# Interface mutations in a nanobody against a DUF4440 domain-containing protein

Target, a DUF4440 domain-containing protein from Sphingomonadales: MITALALLIAQSAAPAPAAIPPIETARETIAAQDSALFWAAFEGCDGDKVRRYLTDDFRMIHDVGGLVVESGDEFAQQIAQSCTDREEGGPQEGYLNRRLLVPGTRQVTPLGDWGVLERGGHTFHERRMRPAGTYDANDPGGPTWVQVGGARYIHVWRWMSEEGRFRLAESISVDHGAAPPYPPSLPEEGG

Starting nanobody binder, numbered sequentially along the chain: QVQLVESGGGLVQPGGSLRLSCAASGISGNILGMGWYRQAPGKQRELVARSRRGRPLEYADSVKGRFTISRDNDKSTVYLQMNSLKPEDTAVYYCNIFTFRFSRDEVETSWGQGTQVTVSS

Modelled complex:
């Protein structure tokens, strides 16, 4: 009795899970990933690239807003919509923004073999067109970056052992100085 | 620019029902919460009901069991079903929305112009 060879595509054995890198390597990797992720989320404006850095269950927590993003898909879709809005004819045509690390503030701490915690400060900027002569008669004017915000952040990067890479699982931001309170103060009457 | 349009107010007898709705447009971010506040003449505006992301529904003690907040599937419209209305429920009802605008890492708030609810025999 011959077993008809059902094509058993033997799945090649799943690759062994990769070990989390040593902390010195992880620090360099996280610095590069944080920069690339937030470039794609801001100035580079690319929702697909943003998505690749996130866990499925990614969440973002804001000291004023609480839980502001509930998944990697939701965040990437928000970025993609922002990118669409900046296109010609869109409601934010020509909008350009930038997130910058406050130099010297990044600290990366192991979370066992599960991941790393990254802390730092960052600032948010928008491009504006400054008129000529704003500071003196020789000022040519033109595009400039205006700081519009800043915060301290906590990023939790999970080690994805089957992928051999870090993904951002949590982004927590605090100390938004000018952010409005949540819930809002009641408006003045007539307002 | 977020815009809120309330509707569904009016005059009703005690014990009656009304359903308020609030349609939001021009949203440029994630909705963190939507809710209803009310202000009676000579009183401060007070929370009536609120739906916030990741939190239980909230109700003022005076309306628990009588009022129900809900939202559409697209999440841009919020409703307030008001049953067993009392004269004390007479007020201008305001819709409120909170949004998160990631491009600025910023929470924004907006209010509707209000809709009158009058409970009178």
């Amino acid at each position: 009795m011959i077993t008809a060879l059902a094509l058993l595509i033997a799945q090649s054995a799943a690759p062994a899970p990769a070990a989390i890198p040593p902390i010195e390597t992880a620090r360099e990797t996280i610095a590069a990933q944080d920069s690339a992720l937030f470039w794609a989320a801001f100035e580079g404006c690319d929702g697909d690239k943003v998505r690749r850095y996130l866990t499925d269950d990614f969440r973002m927590i804001h000291d004023v807003g609480g839980l502001v993003v509930e998944s990697g898909d939701e965040f990437a879709q928000q970025i993609a919509q922002s990118c669409t809005d900046r296109e010609e004819g869109g409601p934010q045509e020509g909008y350009l923004n930038r997130r910058l690390l406050v130099p010297g503030t990044r600290q990366v701490t192991p979370l066992g073999d599960w991941g790393v915690l990254e802390r730092g400060g960052h600032t948010f900027h928008e491009r504006r067109m400054r008129p000529a002569g704003t500071y003196d008669a020789n000022d040519p004017g033109g595009p400039t970056w205006v700081q519009v915000g800043g915060a301290r952040y906590i990023h939790v990067w999970r080690w994805m052992s089957e992928e051999g890479r870090f993904r951002l699982a949590e982004s927590i931001s605090v100390d938004h100085g000018a952010a409005p309170p949540y819930p809002p103060s009641l408006p003045e009457e007539g307002g | 620019q977020v815009q809120l349009v309330e509707s569904g107010g009016g005059l009703v007898q005690p014990g009656g029902s009304l359903r308020l709705s609030c349609a939001a447009s021009g949203i440029s971010g994630n909705i963190l919460g939507m809710g209803w506040y009310r202000q009676a003449p000579g009183k401060q505006r007070e929370l009536v009901a609120r739906s916030r992301r990741g939190r239980p529904l909230e109700y003022a003690d005076s309306v628990k069991g009588r009022f129900t907040i809900s939202r559409d599937n697209d999440k841009s419209t919020v409703y307030l079903q008001m049953n067993s209305l009392k004269p004390e429920d007479t007020a201008v009802y305001y819709c409120n929305i909170f949004t998160f605008r990631f491009s600025r890492d910023e929470v924004e708030t907006s209010w509707g112009q209000g809709t009158q609810v009058t409970v009178s025999s």

All structures and binding outcomes were computational predictions, and none was measured experimentally.

## Leu32Thr+Arg50Leu+Asp105Asn

Leu32Thr+Arg50Leu+Asp105Asn had a neutral influence on predicted binding relative to the starting design. Binder Thr32 still touched target Val68 but no longer Gly65, and position 50 made no steady contact in either form. Binder Asn105 stayed against target His62, Phe124 and His176, although it lost the hydrogen bond to His176. The starting design was retained.

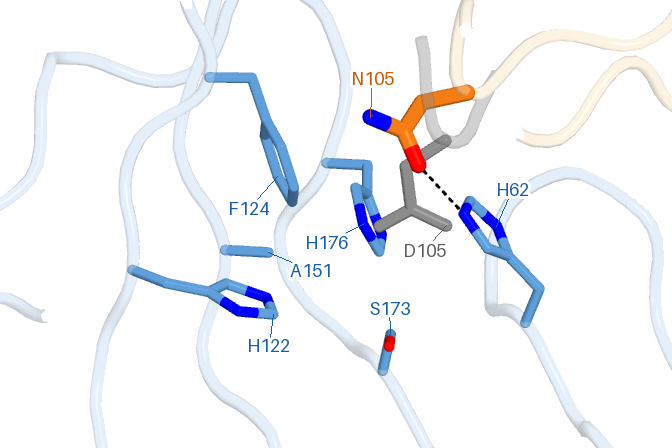
Binder Asp105Asn near target His62, Phe124 and His176, with the old side chain gray, the new one orange and target residues blue. Each close-up shows one of several predicted models, with close polar atoms joined by dashes; the text goes by what most predictions agree on, which may be fewer bonds.

## Leu32Phe+Arg53Ser+Arg104Ser

With Leu32Phe+Arg53Ser+Arg104Ser included, the binder was predicted to fall far behind the starting design. The mutant could not be placed reliably, leaving its contacts unknown. Binder Arg53 had formed salt bridges with target Glu70 and Glu74, and binder Arg104 with target Glu126, so removing both charges was a plausible cause.

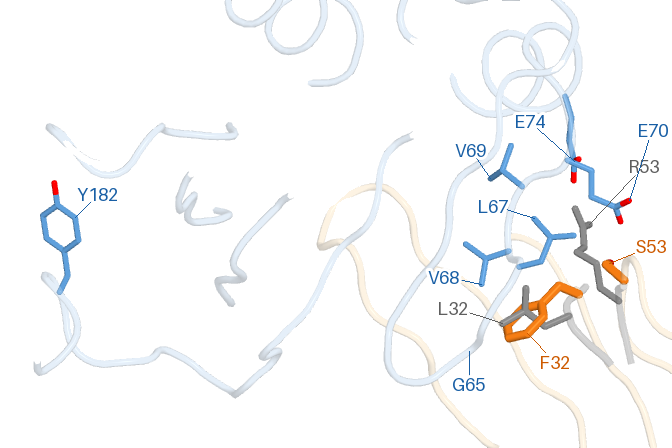
Binder Arg53Ser+Leu32Phe with target Gly65, Val68, Glu70 and Glu74.

## Gly29Asn+Arg104Glu

When introduced into the starting design, Gly29Asn+Arg104Glu severely impaired predicted binding. Binder Glu104 hydrogen-bonded to target Tyr95, but the salt bridge with target Glu126 gave way to two neighboring negative charges, which probably repelled each other. Binder position 29 lost a marginal contact with target Gln78.

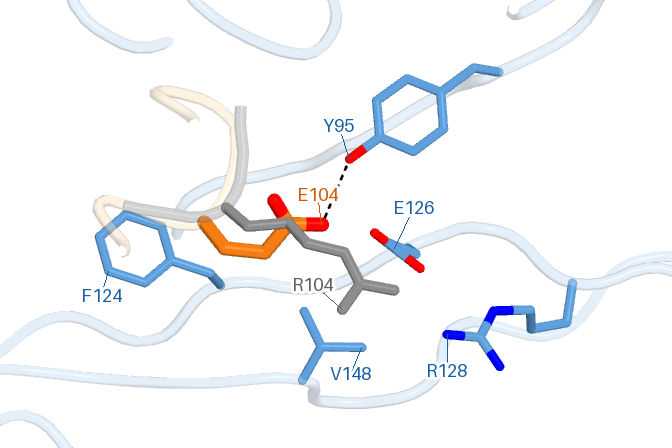
Binder Arg104Glu near target Tyr95, Glu126 and Arg128.

## Phe98Trp+Ser103Leu+Glu106Ser

Once the binder acquired Phe98Trp+Ser103Leu+Glu106Ser, the modelled complex was less stable. Binder Leu103 added contact with target Ser82 and a backbone hydrogen bond to Tyr95, while binder Trp98 stayed off the interface. Binder Ser106 lost a glancing contact with target His62, and binder Arg53 lost its hydrogen bond to the target Val68 backbone. These changes did not clearly explain the decline.

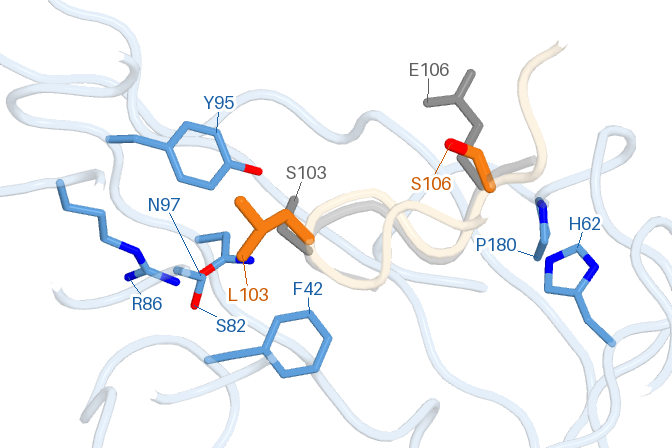
Binder Ser103Leu+Glu106Ser near target His62, Ser82, Tyr95 and Asn97.

## Arg104Lys+Asp105Phe

Arg104Lys+Asp105Phe left predicted stability essentially unchanged and was not carried forward. Binder Lys104 preserved the salt bridge with target Glu126, suggesting that either positive side chain could serve here. Binder Phe105 gave up target His176 but reached the hydrophobic Phe38, Phe42, Met60 and Phe75, perhaps an even trade.

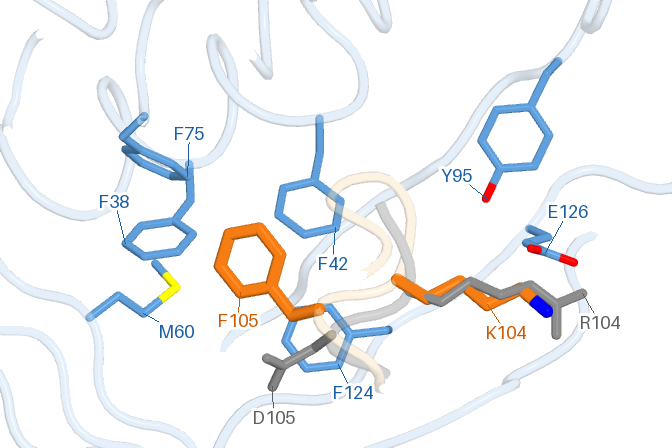
Binder Asp105Phe+Arg104Lys near target Phe42, Met60, Phe124 and Glu126.

## Asn30Ile+Phe98Ile+Phe102Ile

Asn30Ile+Phe98Ile+Phe102Ile favored predicted binding, and this mutant became the best design so far. Binder Ile30 replaced the asparagine's hydrogen bonds with packing against target Glu74 and Gln78. Binder Ile102 kept target Phe75 and Ile79 and rested against Gln78, but no longer reached Phe38, Ala41, Phe42 or Met60. Binder position 98 remained off the interface. The contacts offered no obvious reason for the gain, and no single mutation could be credited.

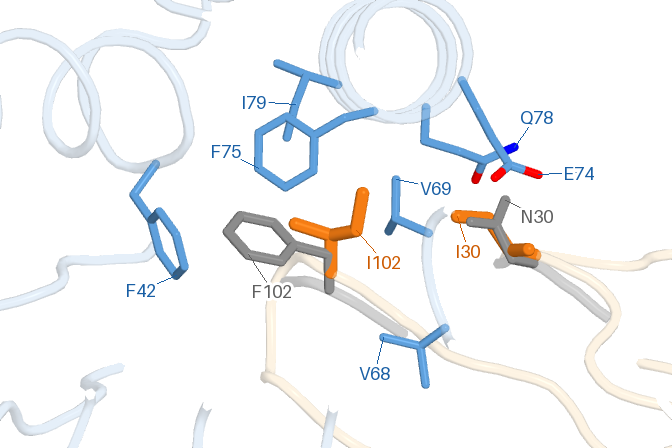
Binder Phe102Ile+Asn30Ile near target Glu74, Phe75, Gln78 and Ile79.

## Arg53Gly+Arg104Ser

A binder carrying Arg53Gly+Arg104Ser was predicted to underperform the best design so far by a wide margin. Neither new residue held a steady contact, and the salt bridges to target Glu70, Glu74 and Glu126 disappeared. This again suggested a need for positive charge opposite at least one of these acidic sites.

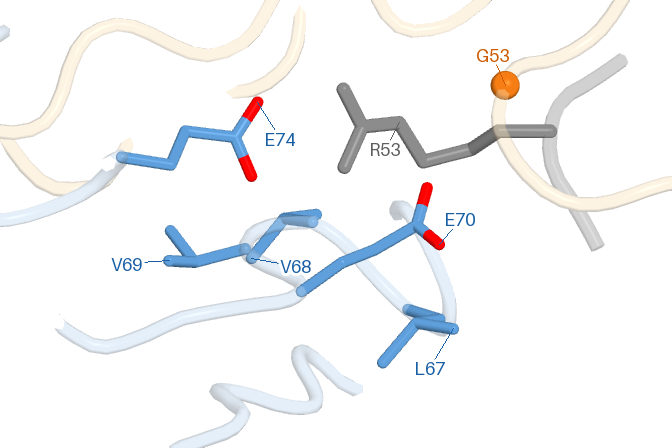
Binder Arg53Gly near target Val68, Glu70 and Glu74.

## Gly29Ser+Ser103Leu

For Gly29Ser+Ser103Leu, the computed consequence for complex formation was negligible, and neither mutation was kept. Binder Ser29 only grazed target Gln78, as glycine had. Binder Leu103 retained target Tyr95 and Asn97 and added Phe42 and Ser82, but the extra packing brought no apparent benefit.

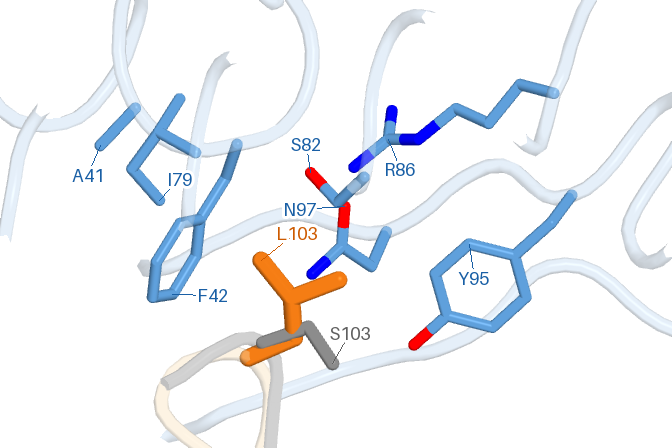
Binder Ser103Leu near target Phe42, Ser82, Tyr95 and Asn97.

## Ser28His+Arg53Lys

Introducing Ser28His+Arg53Lys improved predicted binding, and this mutant became the best design so far. Binder His28 packed against and hydrogen-bonded to target Gln92, whereas serine had lacked a steady partner. Binder Lys53 lay against target Val68 and Glu70, keeping a salt bridge only with Glu74. Elsewhere, binder Arg101, Ile102 and Ser103 gained, respectively, a salt bridge to target Glu126, packing against Phe42 and a hydrogen bond to Tyr95. Any of these additions may have contributed.

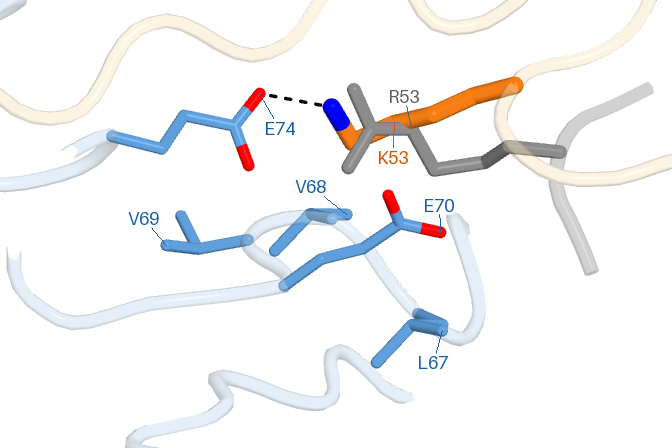
Binder Arg53Lys near target Val68, Glu70 and Glu74.

## Gly29Asn+Lys53Leu

After the binder acquired Gly29Asn+Lys53Leu, the modelled complex was less stable. Binder Leu53 lay along target Leu67, Val68 and Glu70 but, being uncharged, could not form the salt bridge to Glu74. Binder Asn29 remained peripheral, while His28 exchanged target Gln92 for a backbone hydrogen bond to Gln78. Either loss could have mattered.

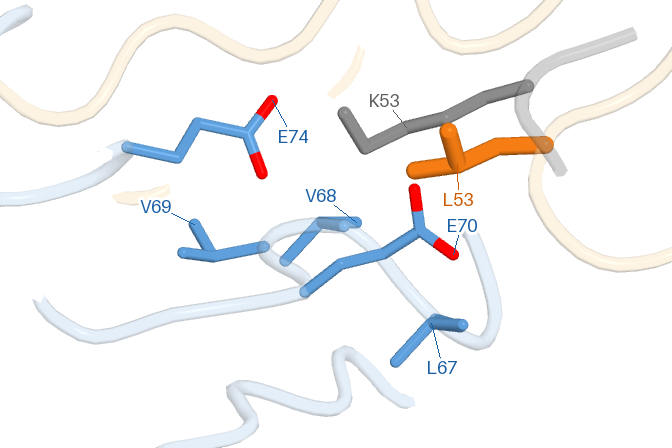
Binder Lys53Leu near target Leu67, Val68, Glu70 and Glu74.

## Arg55Gly+Arg101Lys

Arg55Gly+Arg101Lys left the predicted complex about as stable as before and was not adopted. Binder position 55 had no steady contact either way. Binder Lys101 lost the salt bridge to target Glu126, and binder His28 its hydrogen bond to target Gln92, suggesting that neither bond was essential.

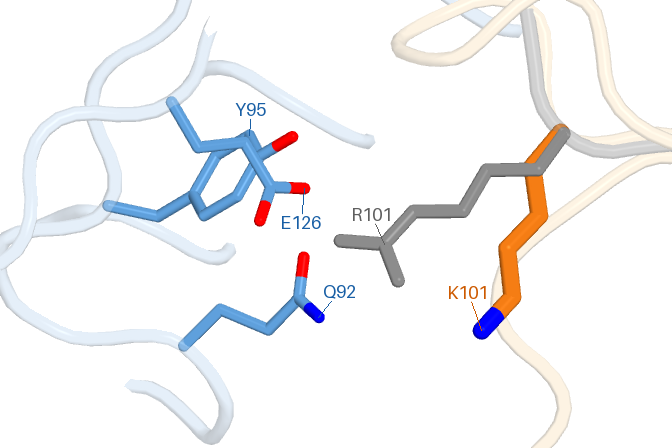
Binder Arg101Lys near target Gln92, Tyr95 and Glu126.

## Gly29Thr+Ile30Val+Val107Asp

Gly29Thr+Ile30Val+Val107Asp strongly disfavored predicted binding, and the binder shifted on the target. Binder Val107 had packed against target His62, Val64 and Gly65, whereas aspartate only brushed Val64, possibly because burying a charge there was costly. Binder Val30 also lost the packing against target Glu74 and Gln78, and binder Thr29 had no steady partner.

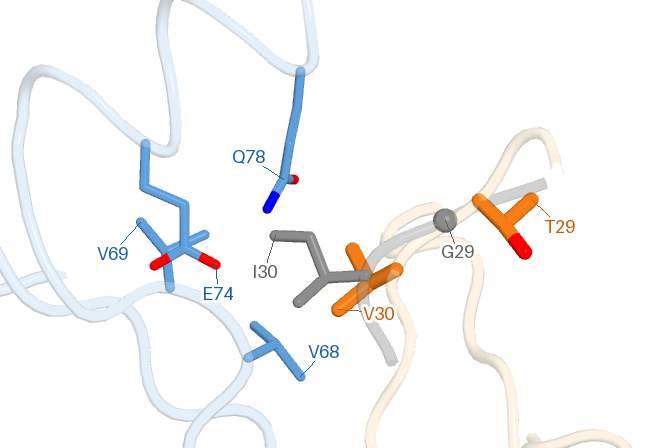
Binder Ile30Val+Gly29Thr near target Val68, Glu74 and Gln78.

## Lys53Arg+Val107Arg

With Lys53Arg+Val107Arg included, the binder was expected to bind far more weakly than the best design so far. Binder Arg53 formed salt bridges with target Glu70 and Glu74, but binder Arg107 kept only a faint contact with target Val64, and binder Phe100 lost target Met60. Since earlier designs had accommodated Arg53, the charge at position 107 was the likelier cause.

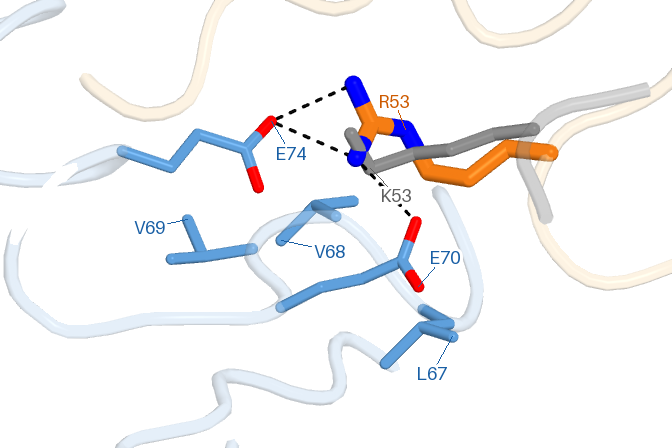
Binder Lys53Arg near target Leu67, Val68, Glu70 and Glu74.

## Gly54Asn+Val107Leu

Gly54Asn+Val107Leu made no appreciable difference to predicted complex formation and was not retained. Binder Asn54 gained a hydrogen bond to target Glu70. Binder Leu107 lost target His62 but still covered Val64 and Gly65, consistent with a preference for a nonpolar side chain there.

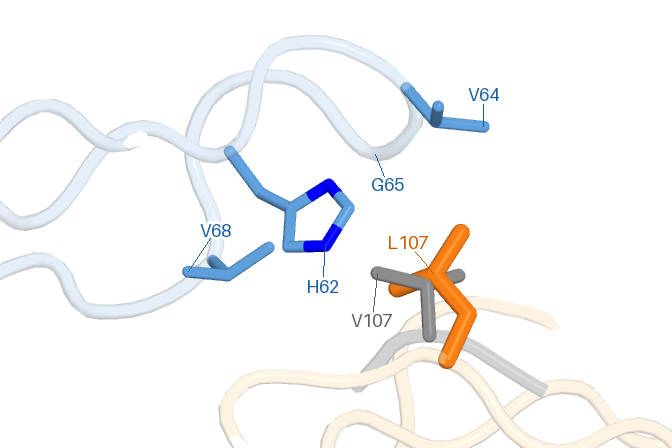
Binder Val107Leu near target His62, Val64 and Gly65.

## Lys53Tyr+Phe100Val+Arg101Trp

When introduced together, Lys53Tyr+Phe100Val+Arg101Trp greatly impaired predicted binding, and no reliable bound structure emerged. The mutations removed the charges paired with target Glu74 and Glu126, along with the aromatic ring that had covered target Met60, His62, Val68 and Val69. Their individual effects could not be separated.

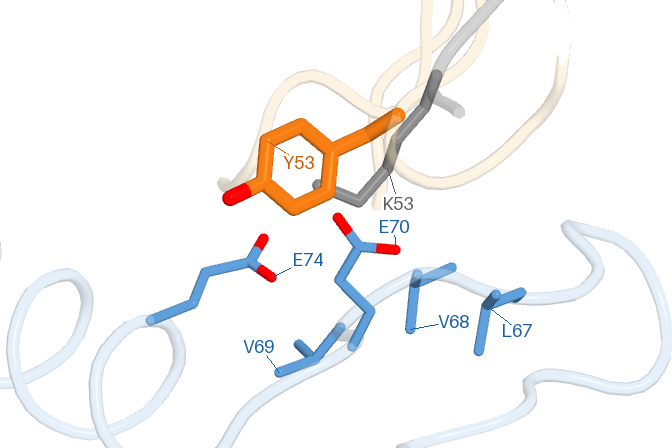
Binder Lys53Tyr with target Val68, Glu70 and Glu74.

## Phe100Met+Ile102Tyr+Arg104Lys

With Phe100Met+Ile102Tyr+Arg104Lys in place, the modelled complex was much less stable. Binder Met100 lost target Met60 and Val69, and the larger, more polar binder Tyr102 lost target Phe75 and Ile79. Binder Lys104 failed this time to pair with target Glu126, yet stayed near the like-charged Arg128. Poorer hydrophobic fit and the missing salt bridge may both have contributed.

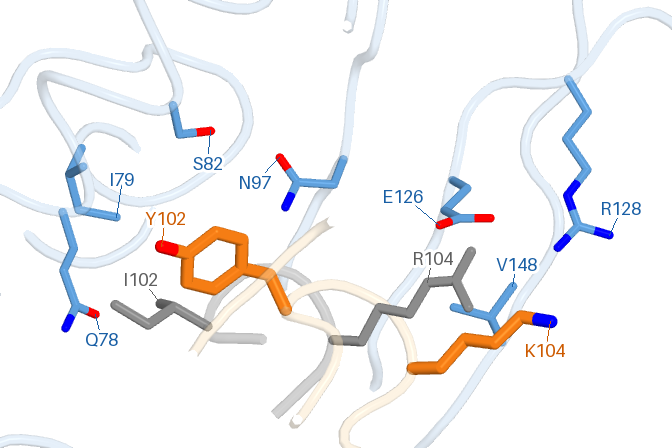
Binder Ile102Tyr+Arg104Lys near target Gln78, Ile79, Glu126 and Arg128.

## Gly54Arg+Asp105Leu

Gly54Arg+Asp105Leu destabilized the predicted complex. Binder Arg54 gained a salt bridge with target Glu70, while binder Leu105 traded hydrogen bonds to target Ser173 and His176 for packing against Phe42, Met60 and Phe75. Binder Ile102 lost target Phe42, and binder Ser103 its hydrogen bond to target Tyr95. Because phenylalanine had been tolerated at position 105 in the starting design, lost polarity alone was an incomplete explanation.

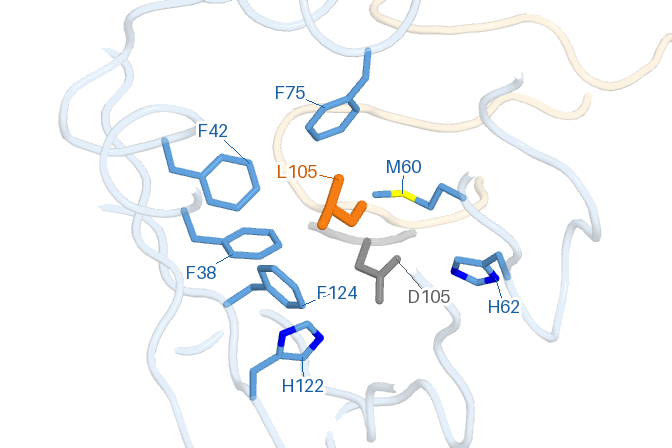
Binder Asp105Leu near target Phe42, Met60, Phe75 and Phe124.

## Arg101Gly+Arg104Val

Arg101Gly+Arg104Val disfavored predicted binding. Both binder arginines had formed salt bridges with target Glu126, whereas the glycine made no steady contact and the valine merely rested against that glutamate. Leaving its charge unpaired probably contributed to the decline.

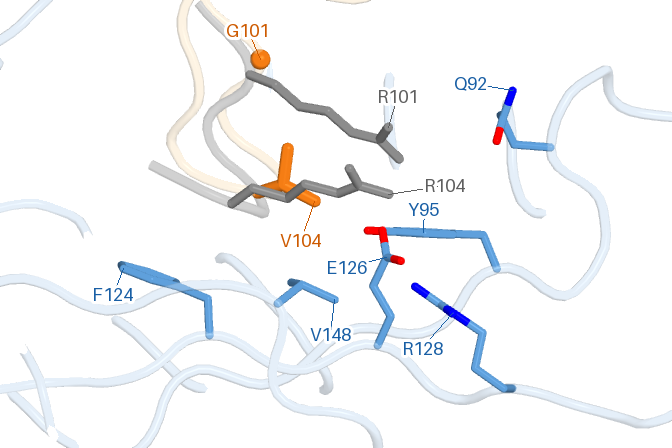
Binder Arg104Val+Arg101Gly near target Tyr95, Glu126 and Val148.

## Final design and preferences of the target

The best design overall carried Ser28His+Asn30Ile+Arg53Lys+Phe98Ile+Phe102Ile. It was predicted to bind far better than the starting design, with moderate confidence in the modelled interface.

Final sequence: QVQLVESGGGLVQPGGSLRLSCAASGIHGIILGMGWYRQAPGKQRELVARSRKGRPLEYADSVKGRFTISRDNDKSTVYLQMNSLKPEDTAVYYCNIITFRISRDEVETSWGQGTQVTVSS

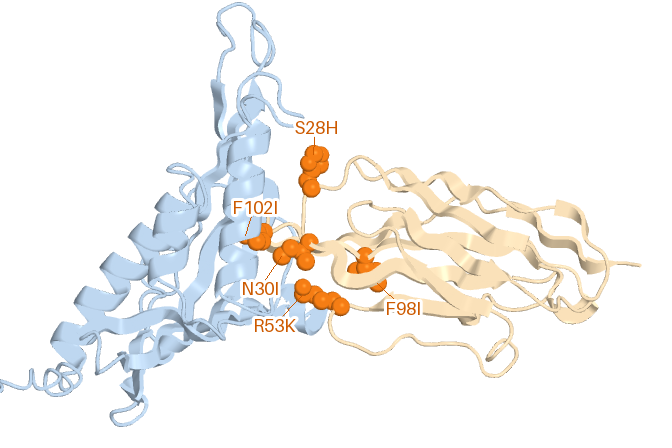
The final complex, with the target pale blue, the binder pale orange and side chains that differ from the start as orange spheres.

Every mutant combined several mutations, so preferences at single positions remained inferences. The predictions favored a hydrophobic center in the binder's CDR3 loop: Phe100 against target Met60, His62, Val68 and Val69, isoleucine at binder position 102 against target Phe42, Phe75 and Ile79, and valine or leucine at binder position 107 against target Val64 and Gly65.

Around this center, they favored positive charge at binder position 53, facing target Glu74, and at binder position 104, facing target Glu126. Binder His28 and Ile30 accompanied predicted gains and packed against target Gln92 and the Glu74–Gln78 helix, respectively. Binder Ser103 and Asp105 supplied hydrogen bonds, and no mutant replacing them did better. The predictions argued against mutants that removed positive charge from binder position 53 or 104, placed either charge at 107, or replaced the aromatic ring at 100.